The target is an Asp23/Gls24 family envelope stress response protein from Actinomycetes: MSADSGAQDRAEQIAAAVCSLPGVAGLHGGMFGEVGTYLPGRRVVGVRIGESRVAVHVSLVLDAPVLDTAAAVRTAAQQVVALPVDVTVEDIVPESFS

The starting binder is a 124-residue nanobody: EVQLVESGGGLVQPGGSLRLSCAASGFIFRIYYLGWFRQAPGQEREFVALISKRGGETDYSDSAKGRFTISRDNAKNTVYLQMNSLKPEDTGVYFCAARLYASYLTSEELFDYWGQGTQVTVSS

The predicted pose of the binder on its target:
């Protein structure tokens, strides 16, 4: 059992909580694919758990209230890990994508 | 361990139908977009169909539109491709794929996990 499986589980838990929120179309890896938890055989794009902070990058649906939805994303991720969470909205996509 | 396992491929006559299934395990299926791609010998892998996390939205390639239907059952962690009115040009290996990335784009590099593929052959 490796330490990586615990980190992968939390990144997936954050992804699940965030992707279940109204207005969230899904995760986004950043402009260059730079944000994610990438392990052999597993990937969680758009979630990075650092030592002191968590980064979550999302796409929202077109009519979502951006600030309110980003705040809900932050709150949902903080329920999984007790660390400060930075939320970045990378893209706005049609409602049909959620 | 992440797995996507396709089944349901086979040999069928033109005008026939097949239903492909893809059973998933090792990841949280319900939050992933699911898709089907296909590859004929000597050709690049091409997009066929995509379905949103909750199944409310689908997208199809021009060649699939009107003949193929993608669906998913999140309780069974399974995605399906119903293929009707099959033509010889539909012949190829069909791959199931999963992504978290939310985008208009259908390019294969956006997909995180891939199945091994199942062969579909349409010939008289």
């Amino acid at each position: 059992m490796s330490a990586d499986s615990g980190a992968q589980d939390r990144a997936e838990q954050i992804a699940a909580a965030v992707c279940s929120l109204p207005g969230v179309a899904g995760l986004h890896g950043g402009m260059f694919g730079e944000v994610g938890t990438y392990l052999p055989g597993r990937r969680v794009v758009g979630v990075r758990i650092g030592e002191s902070r968590v980064a979550v990058h999302v796409s929202l649906v077109l009519d979502a209230p951006v600030l309110d939805t980003a705040a809900a994303v932050r709150t949902a991720a903080q329920q999984v890990v007790a660390l400060p969470v930075d939320v970045t909205v990378e893209d706005i996509v049609p409602e049909s994508f959620s | 361990e992440v797995q996507l396992v396709e089944s349901g491929g086979g040999l069928v006559q033109p005008g026939g139908s097949l239903r492909l299934s893809c059973a998933a395990s090792g990841f949280i299926f319900r939050i992933y977009y699911l898709g089907w791609f296909r590859q004929a010998p000597g050709q690049e892998r091409e997009f066929v169909a995509l379905i949103s996390k909750r199944g409310g939205e689908t997208d199809y390639s021009d060649s699939a539109k009107g003949r193929f239907t993608i669906s998913r059952d999140n309780a069974k962690n399974t995605v399906y491709l119903q293929m009707n009115s099959l033509k010889p040009e539909d012949t190829g290996v069909y791959f199931c794929a999963a992504r978290l990335y939310a985008s208009y784009l259908t390019s294969e590099e956006l997909f995180d996990y891939w199945g091994q593929g199942t062969q579909v052959t349409v010939s008289s």

Residues are numbered sequentially along each chain, not by an antibody scheme. None of these binders has been made or tested, and all structures and binding effects are computed.

The nanobody's CDR1 loop lies against a helical stretch of the target from Glu12 to Ser20. CDR3 covers the target strands containing Ala25 to Leu27 and Arg42 to Val45. CDR2 reaches the target backbone at Cys19, Val24 and Ala25, and the target's C-terminal segment around Ser96. Each mutant is compared with the parent sequence, meaning the best design so far.

## Mutant 1: S52A

The S52A mutant is predicted to bind on par with the parent sequence and is not retained. In CDR2, Ser52 only grazes target Ser96, Phe97 and Ser98, and alanine is similarly marginal, suggesting that the serine hydroxyl contributes little.

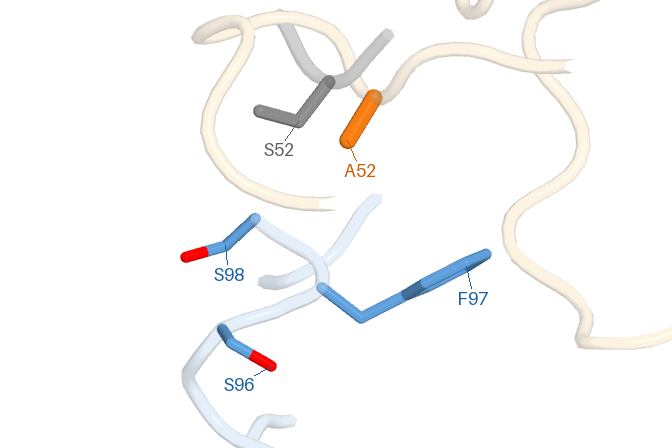
S52A beside target Ser96, Phe97 and Ser98, with the old side chain gray, the new one orange and target residues blue. Only one of the repeated predictions is pictured each time, with dashes for its possible hydrogen bonds; the text follows the consensus of the predictions, so the two can differ.

## Mutant 2: S52T

The S52T substitution enhances predicted affinity and enters the parent sequence. Threonine rests against target Phe97, probably because its extra methyl group reaches a ring that serine only brushes. Binder Tyr101 also gains contact with target Gly29.

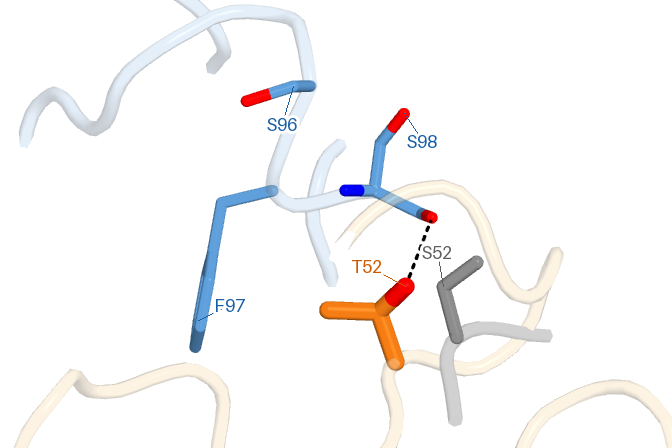
S52T beside target Ser96, Phe97 and Ser98.

## Mutant 3: Y101A

Against the parent sequence, Y101A is modelled as equivalent and is not kept. In CDR3, Tyr101 hydrogen-bonds to target His28 and the Gly30 backbone and lies against His28, Gly29 and Val45. Alanine merely skims target Leu27 and Val45, so the contacts do not explain why the loss is tolerated.

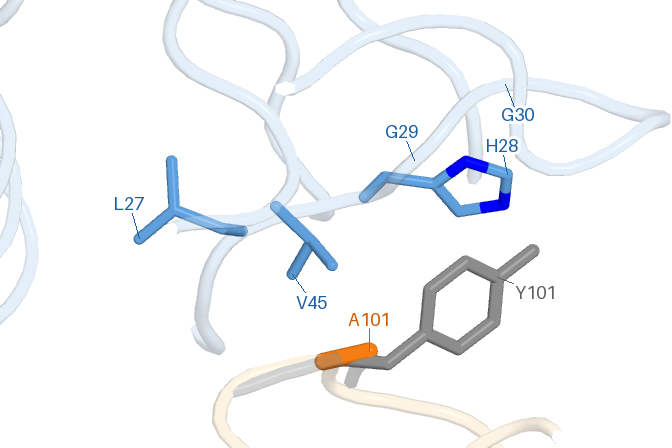
Y101A with target Leu27, His28, Gly29, Gly30 and Val45.

## Mutant 4: E57G

E57G produces tighter predicted binding and is carried forward with S52T. In CDR2, Glu57 hydrogen-bonds to target Ser96 and contacts Phe97, whereas Gly57 forms a backbone-to-backbone hydrogen bond with Ser96. Removing the charged side chain may let the main chains approach. The gain comes despite a lost bond from the binder's Gly26 backbone to target Arg42.

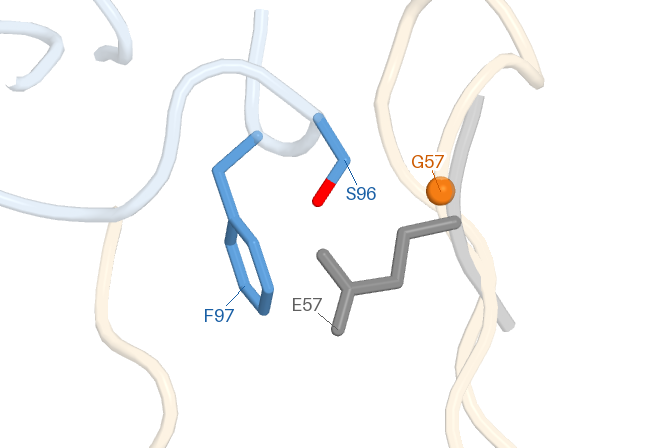
E57G beside target Ser96 and Phe97.

## Mutant 5: S103P

With S103P, binding is expected to weaken, so the parent sequence stands. In CDR3, Ser103 hardly meets target Phe97, while proline leans on target His28. Binder Gly26 regains its bond to target Arg42, but binder Ala102 loses its backbone hydrogen bond to target Ser59, possibly because proline constrains the loop.

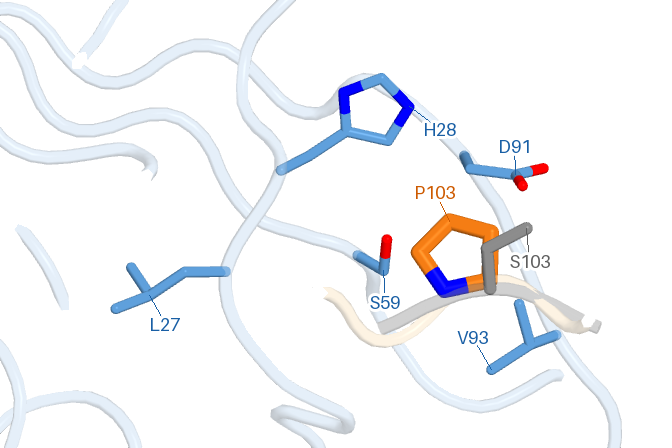
S103P with target Leu27, His28, Ser59, Asp91 and Val93.

## Mutant 6: G26D

Relative to the parent sequence, G26D makes a far poorer predicted binder and is discarded. In CDR1, Gly26 grazes target Arg42, but aspartate finds no lasting partner. Although hydrogen bonds form elsewhere, binder Leu100 leaves target Val44, and binder Asp112 and Tyr113 lose their bonds to target Arg43. The damage thus appears indirect.

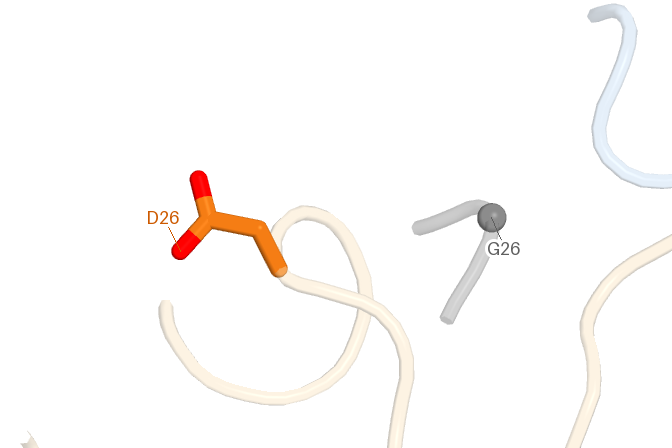
G26D, with the old binder laid onto the new pose and no target residue close enough to draw.

## Mutant 7: R54N

Computed binding of the R54N mutant matches that of the parent sequence, which stays unchanged. In CDR2, arginine packing against target Ser98 gives way to asparagine hydrogen bonds with that residue, apparently an even exchange. The bond from binder Gly26 to target Arg42 also returns.

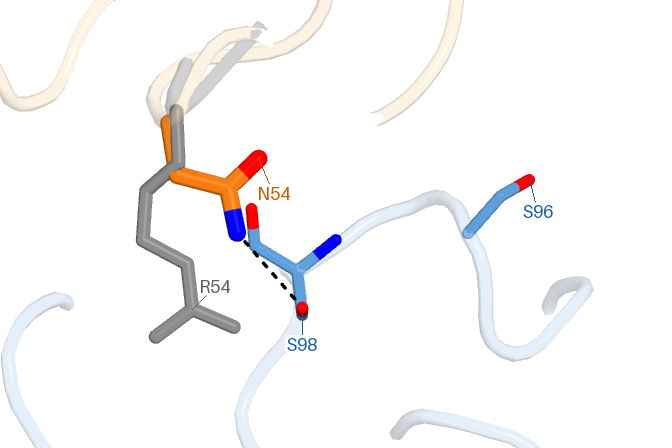
R54N beside target Ser96 and Ser98.

## Mutant 8: G56Q

The G56Q substitution is neutral for predicted affinity and is not adopted. In CDR2, Gly56 lightly touches target Ser96, and glutamine adds only glancing contact with target Glu95 and Ser98, consistent with a peripheral position. Binder Gly26 again recovers its bond to target Arg42.

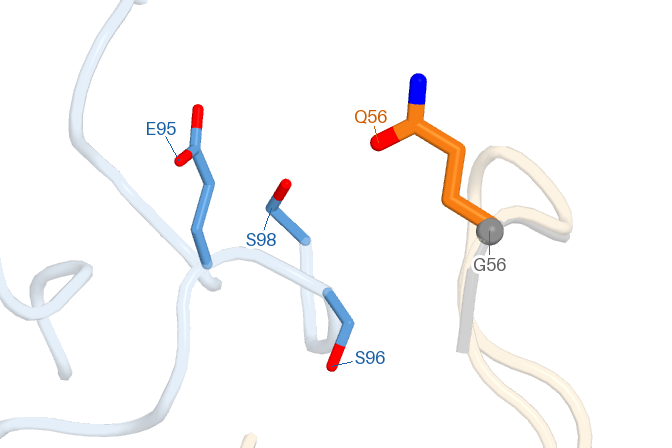
G56Q beside target Glu95, Ser96 and Ser98.

## Mutant 9: Y33H

Against the parent sequence, Y33H is predicted to bind more strongly, and it joins S52T and E57G. This CDR1 histidine keeps tyrosine's hydrogen bond to the target Ala25 backbone and its packing with Phe97, but not the bond to the Phe97 backbone. Binder Thr52 replaces Gly57 in bonding to target Ser96, and binder Gly26 bonds to target Arg42. The smaller ring may let neighbouring residues settle more favorably.

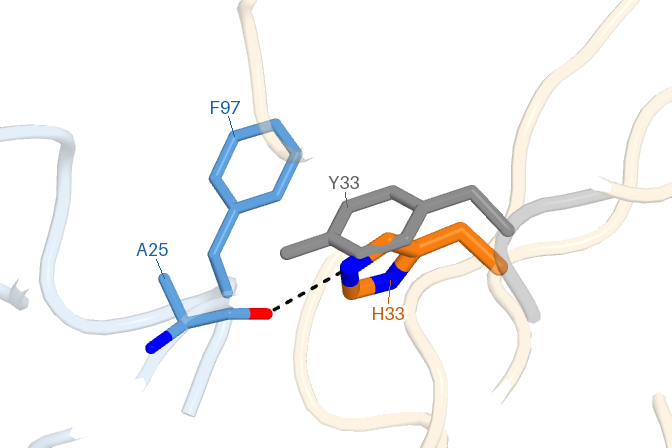
Y33H with target Ala25 and Phe97.

## Mutant 10: I31L

I31L produces much weaker modelled binding and is rejected. In CDR1, Ile31 sits against Ala15, Ala16 and Cys19 of the target helix, whereas leucine meets Ala16 and Ser20. Binder Ile28 loses its packing on that helix, and binder Gly26 its bond to target Arg42. Since the two side chains are isomers, the branching position seems to matter.

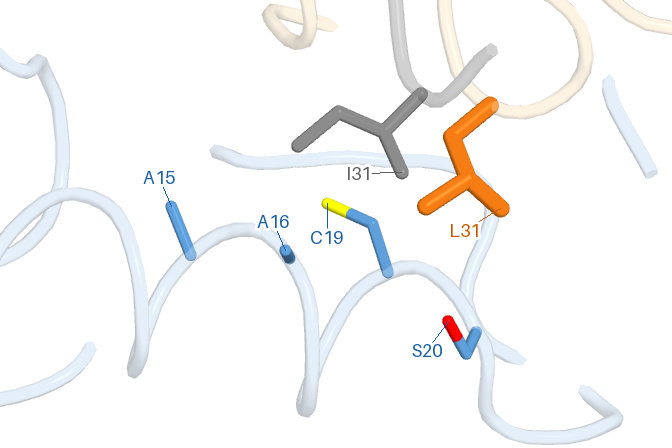
I31L with target Ala15, Ala16, Cys19 and Ser20.

## Mutant 11: Y32S

When Y32S is applied, binding is predicted to weaken, so tyrosine stays. In CDR1, Tyr32 only brushes target Arg43, and serine has no persistent contact. However, the binder shifts: its Ile28 trades target Ala16 for Gln8, its Thr52 bonds to target Ser98 instead of Ser96, and its His33 releases target Ala25. The aromatic ring may support the loop's shape.

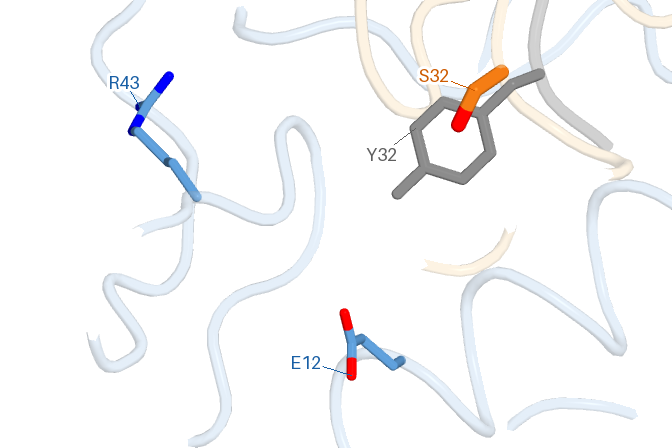
Y32S with target Glu12 and Arg43.

## Mutant 12: D112A

Relative to the parent sequence, D112A gives an equivalent predicted binder and is not retained. In CDR3, Asp112 forms a salt bridge with target Arg43, which alanine scarcely reaches. The charge pair seems dispensable, although a new backbone hydrogen bond from binder Ile28 to target Glu12 may compensate.

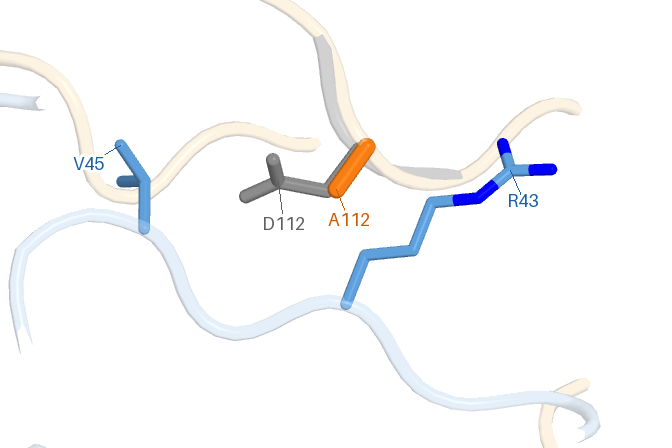
D112A beside target Arg43 and Val45.

## Mutant 13: K53T

The K53T mutant is computed to bind far more weakly than the parent sequence and is dropped. In CDR2, Lys53 hydrogen-bonds to the target backbone at Cys19 and Val24 and lies along Ala25 and Ser98. Threonine, apparently too short for those bonds, just grazes target Phe97. Binder Arg54 also loses its bond to the target Ser20 backbone.

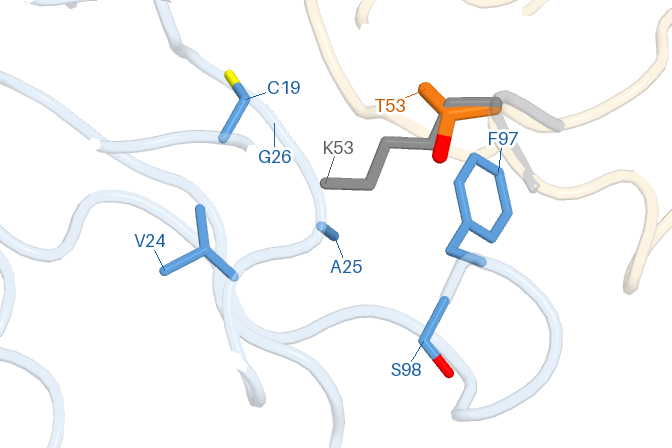
K53T with target Cys19, Val24, Ala25, Gly26, Phe97 and Ser98.

## Mutant 14: T52Y

The T52Y substitution reduces predicted affinity, so threonine remains. Tyrosine still contacts target Ser96 and Phe97 but lacks threonine's hydrogen bond to the Ser96 backbone. Binder Leu100 gains contact with target Cys19, while binder Gly26 and Ile28 lose interactions, suggesting that the bulky ring disturbs how the nanobody sits.

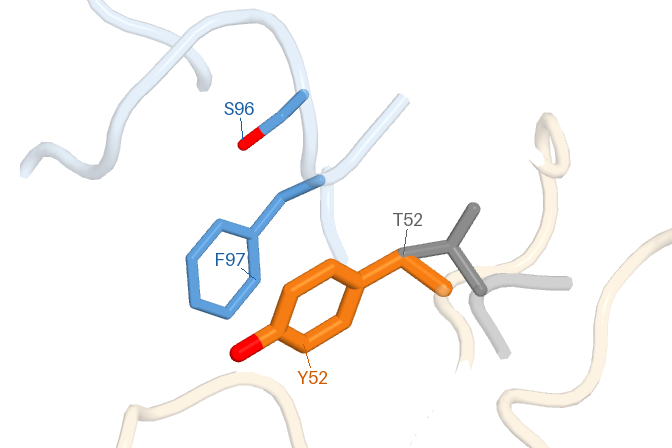
T52Y beside target Ser96 and Phe97.

## Mutant 15: D112S

Compared with the parent sequence, D112S is modelled as equivalent and is not kept. Serine stays against target Arg43 without the salt bridge, and binder Tyr101 gains contacts with target Gly29 and Val45. As with alanine, the negative charge appears unnecessary.

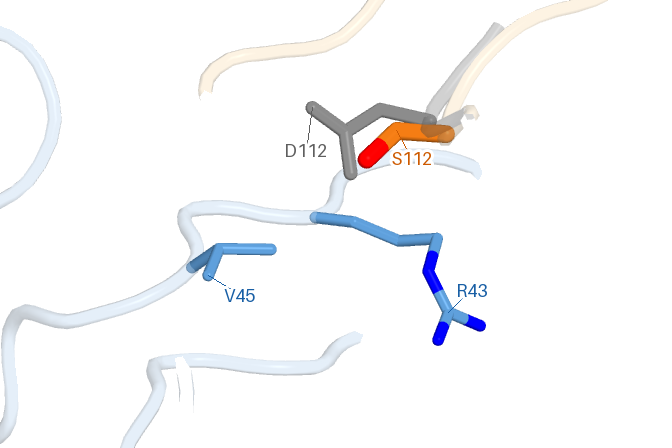
D112S beside target Arg43 and Val45.

## Mutant 16: K53G

K53G produces far weaker predicted binding and is discarded. Glycine preserves none of lysine's contacts. Binder Arg54 gains hydrogen bonds to the target backbone at Cys19 and Leu21, but these seem unable to replace the lysine.

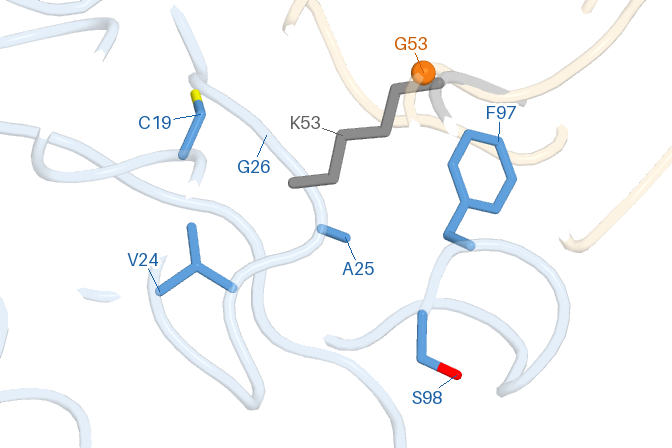
K53G with target Cys19, Val24, Ala25, Gly26, Phe97 and Ser98.

## Mutant 17: Y113D

With Y113D, binding is expected to weaken sharply, and the parent sequence stands. In CDR3, Tyr113 lies against target Arg42 and hydrogen-bonds to the Arg43 backbone. Aspartate only skims target Gly41 and Arg42. Aromatic surface and reach probably matter more here than a charge complementary to arginine.

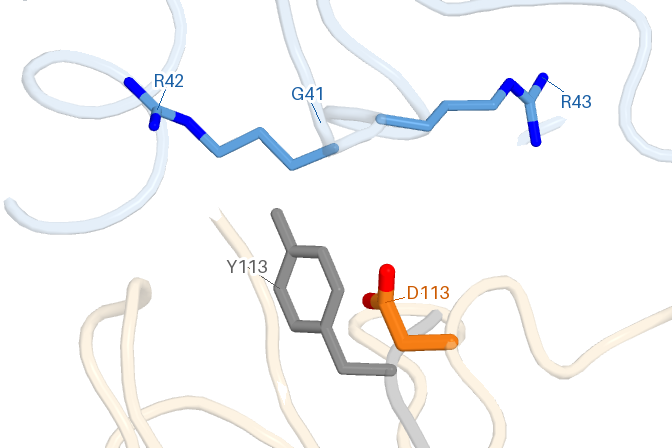
Y113D with target Gly41, Arg42 and Arg43.

## Final design and target preferences

The best design, S52T+E57G+Y33H, is predicted to bind far better than the starting nanobody, with a confidently modelled interface: EVQLVESGGGLVQPGGSLRLSCAASGFIFRIYHLGWFRQAPGQEREFVALITKRGGGTDYSDSAKGRFTISRDNAKNTVYLQMNSLKPEDTGVYFCAARLYASYLTSEELFDYWGQGTQVTVSS

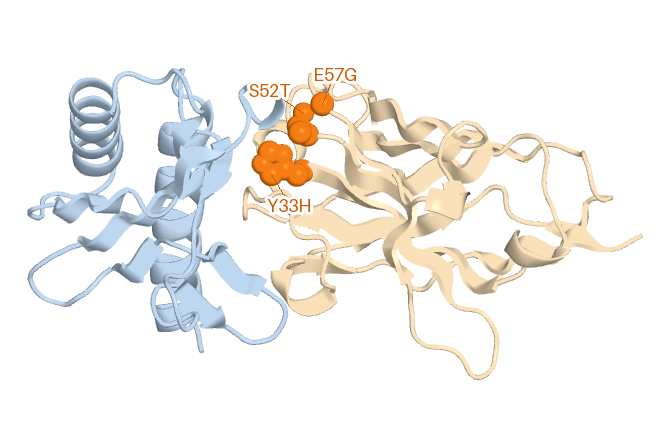
The final complex, with the target pale blue, the binder pale orange and side chains that differ from the start as orange spheres.

The predictions favor a binder that keeps Ile31 fitted against the target helix, the long, hydrogen-bond-donating Lys53 at the target backbone of Cys19 and Val24, and aromatic Tyr113 against target Arg42. Binder Ile28 and Leu100 add hydrophobic packing, though neither is varied here. Around target Ser96 and Phe97, the preference is for compact binder residues: histidine at 33, threonine at 52 and glycine at 57.

Binder positions 54, 56, 101 and 112 tolerate the substitutions tried, even where a hydrogen bond or salt bridge disappears. The predictions disfavor short residues at 53, leucine at 31, a bulky ring at 52, and aspartate at 26 or 113 despite the nearby target arginines. They also disfavor serine at 32 and proline at 103, where the original residues make little contact but may preserve the shape of the binding loops.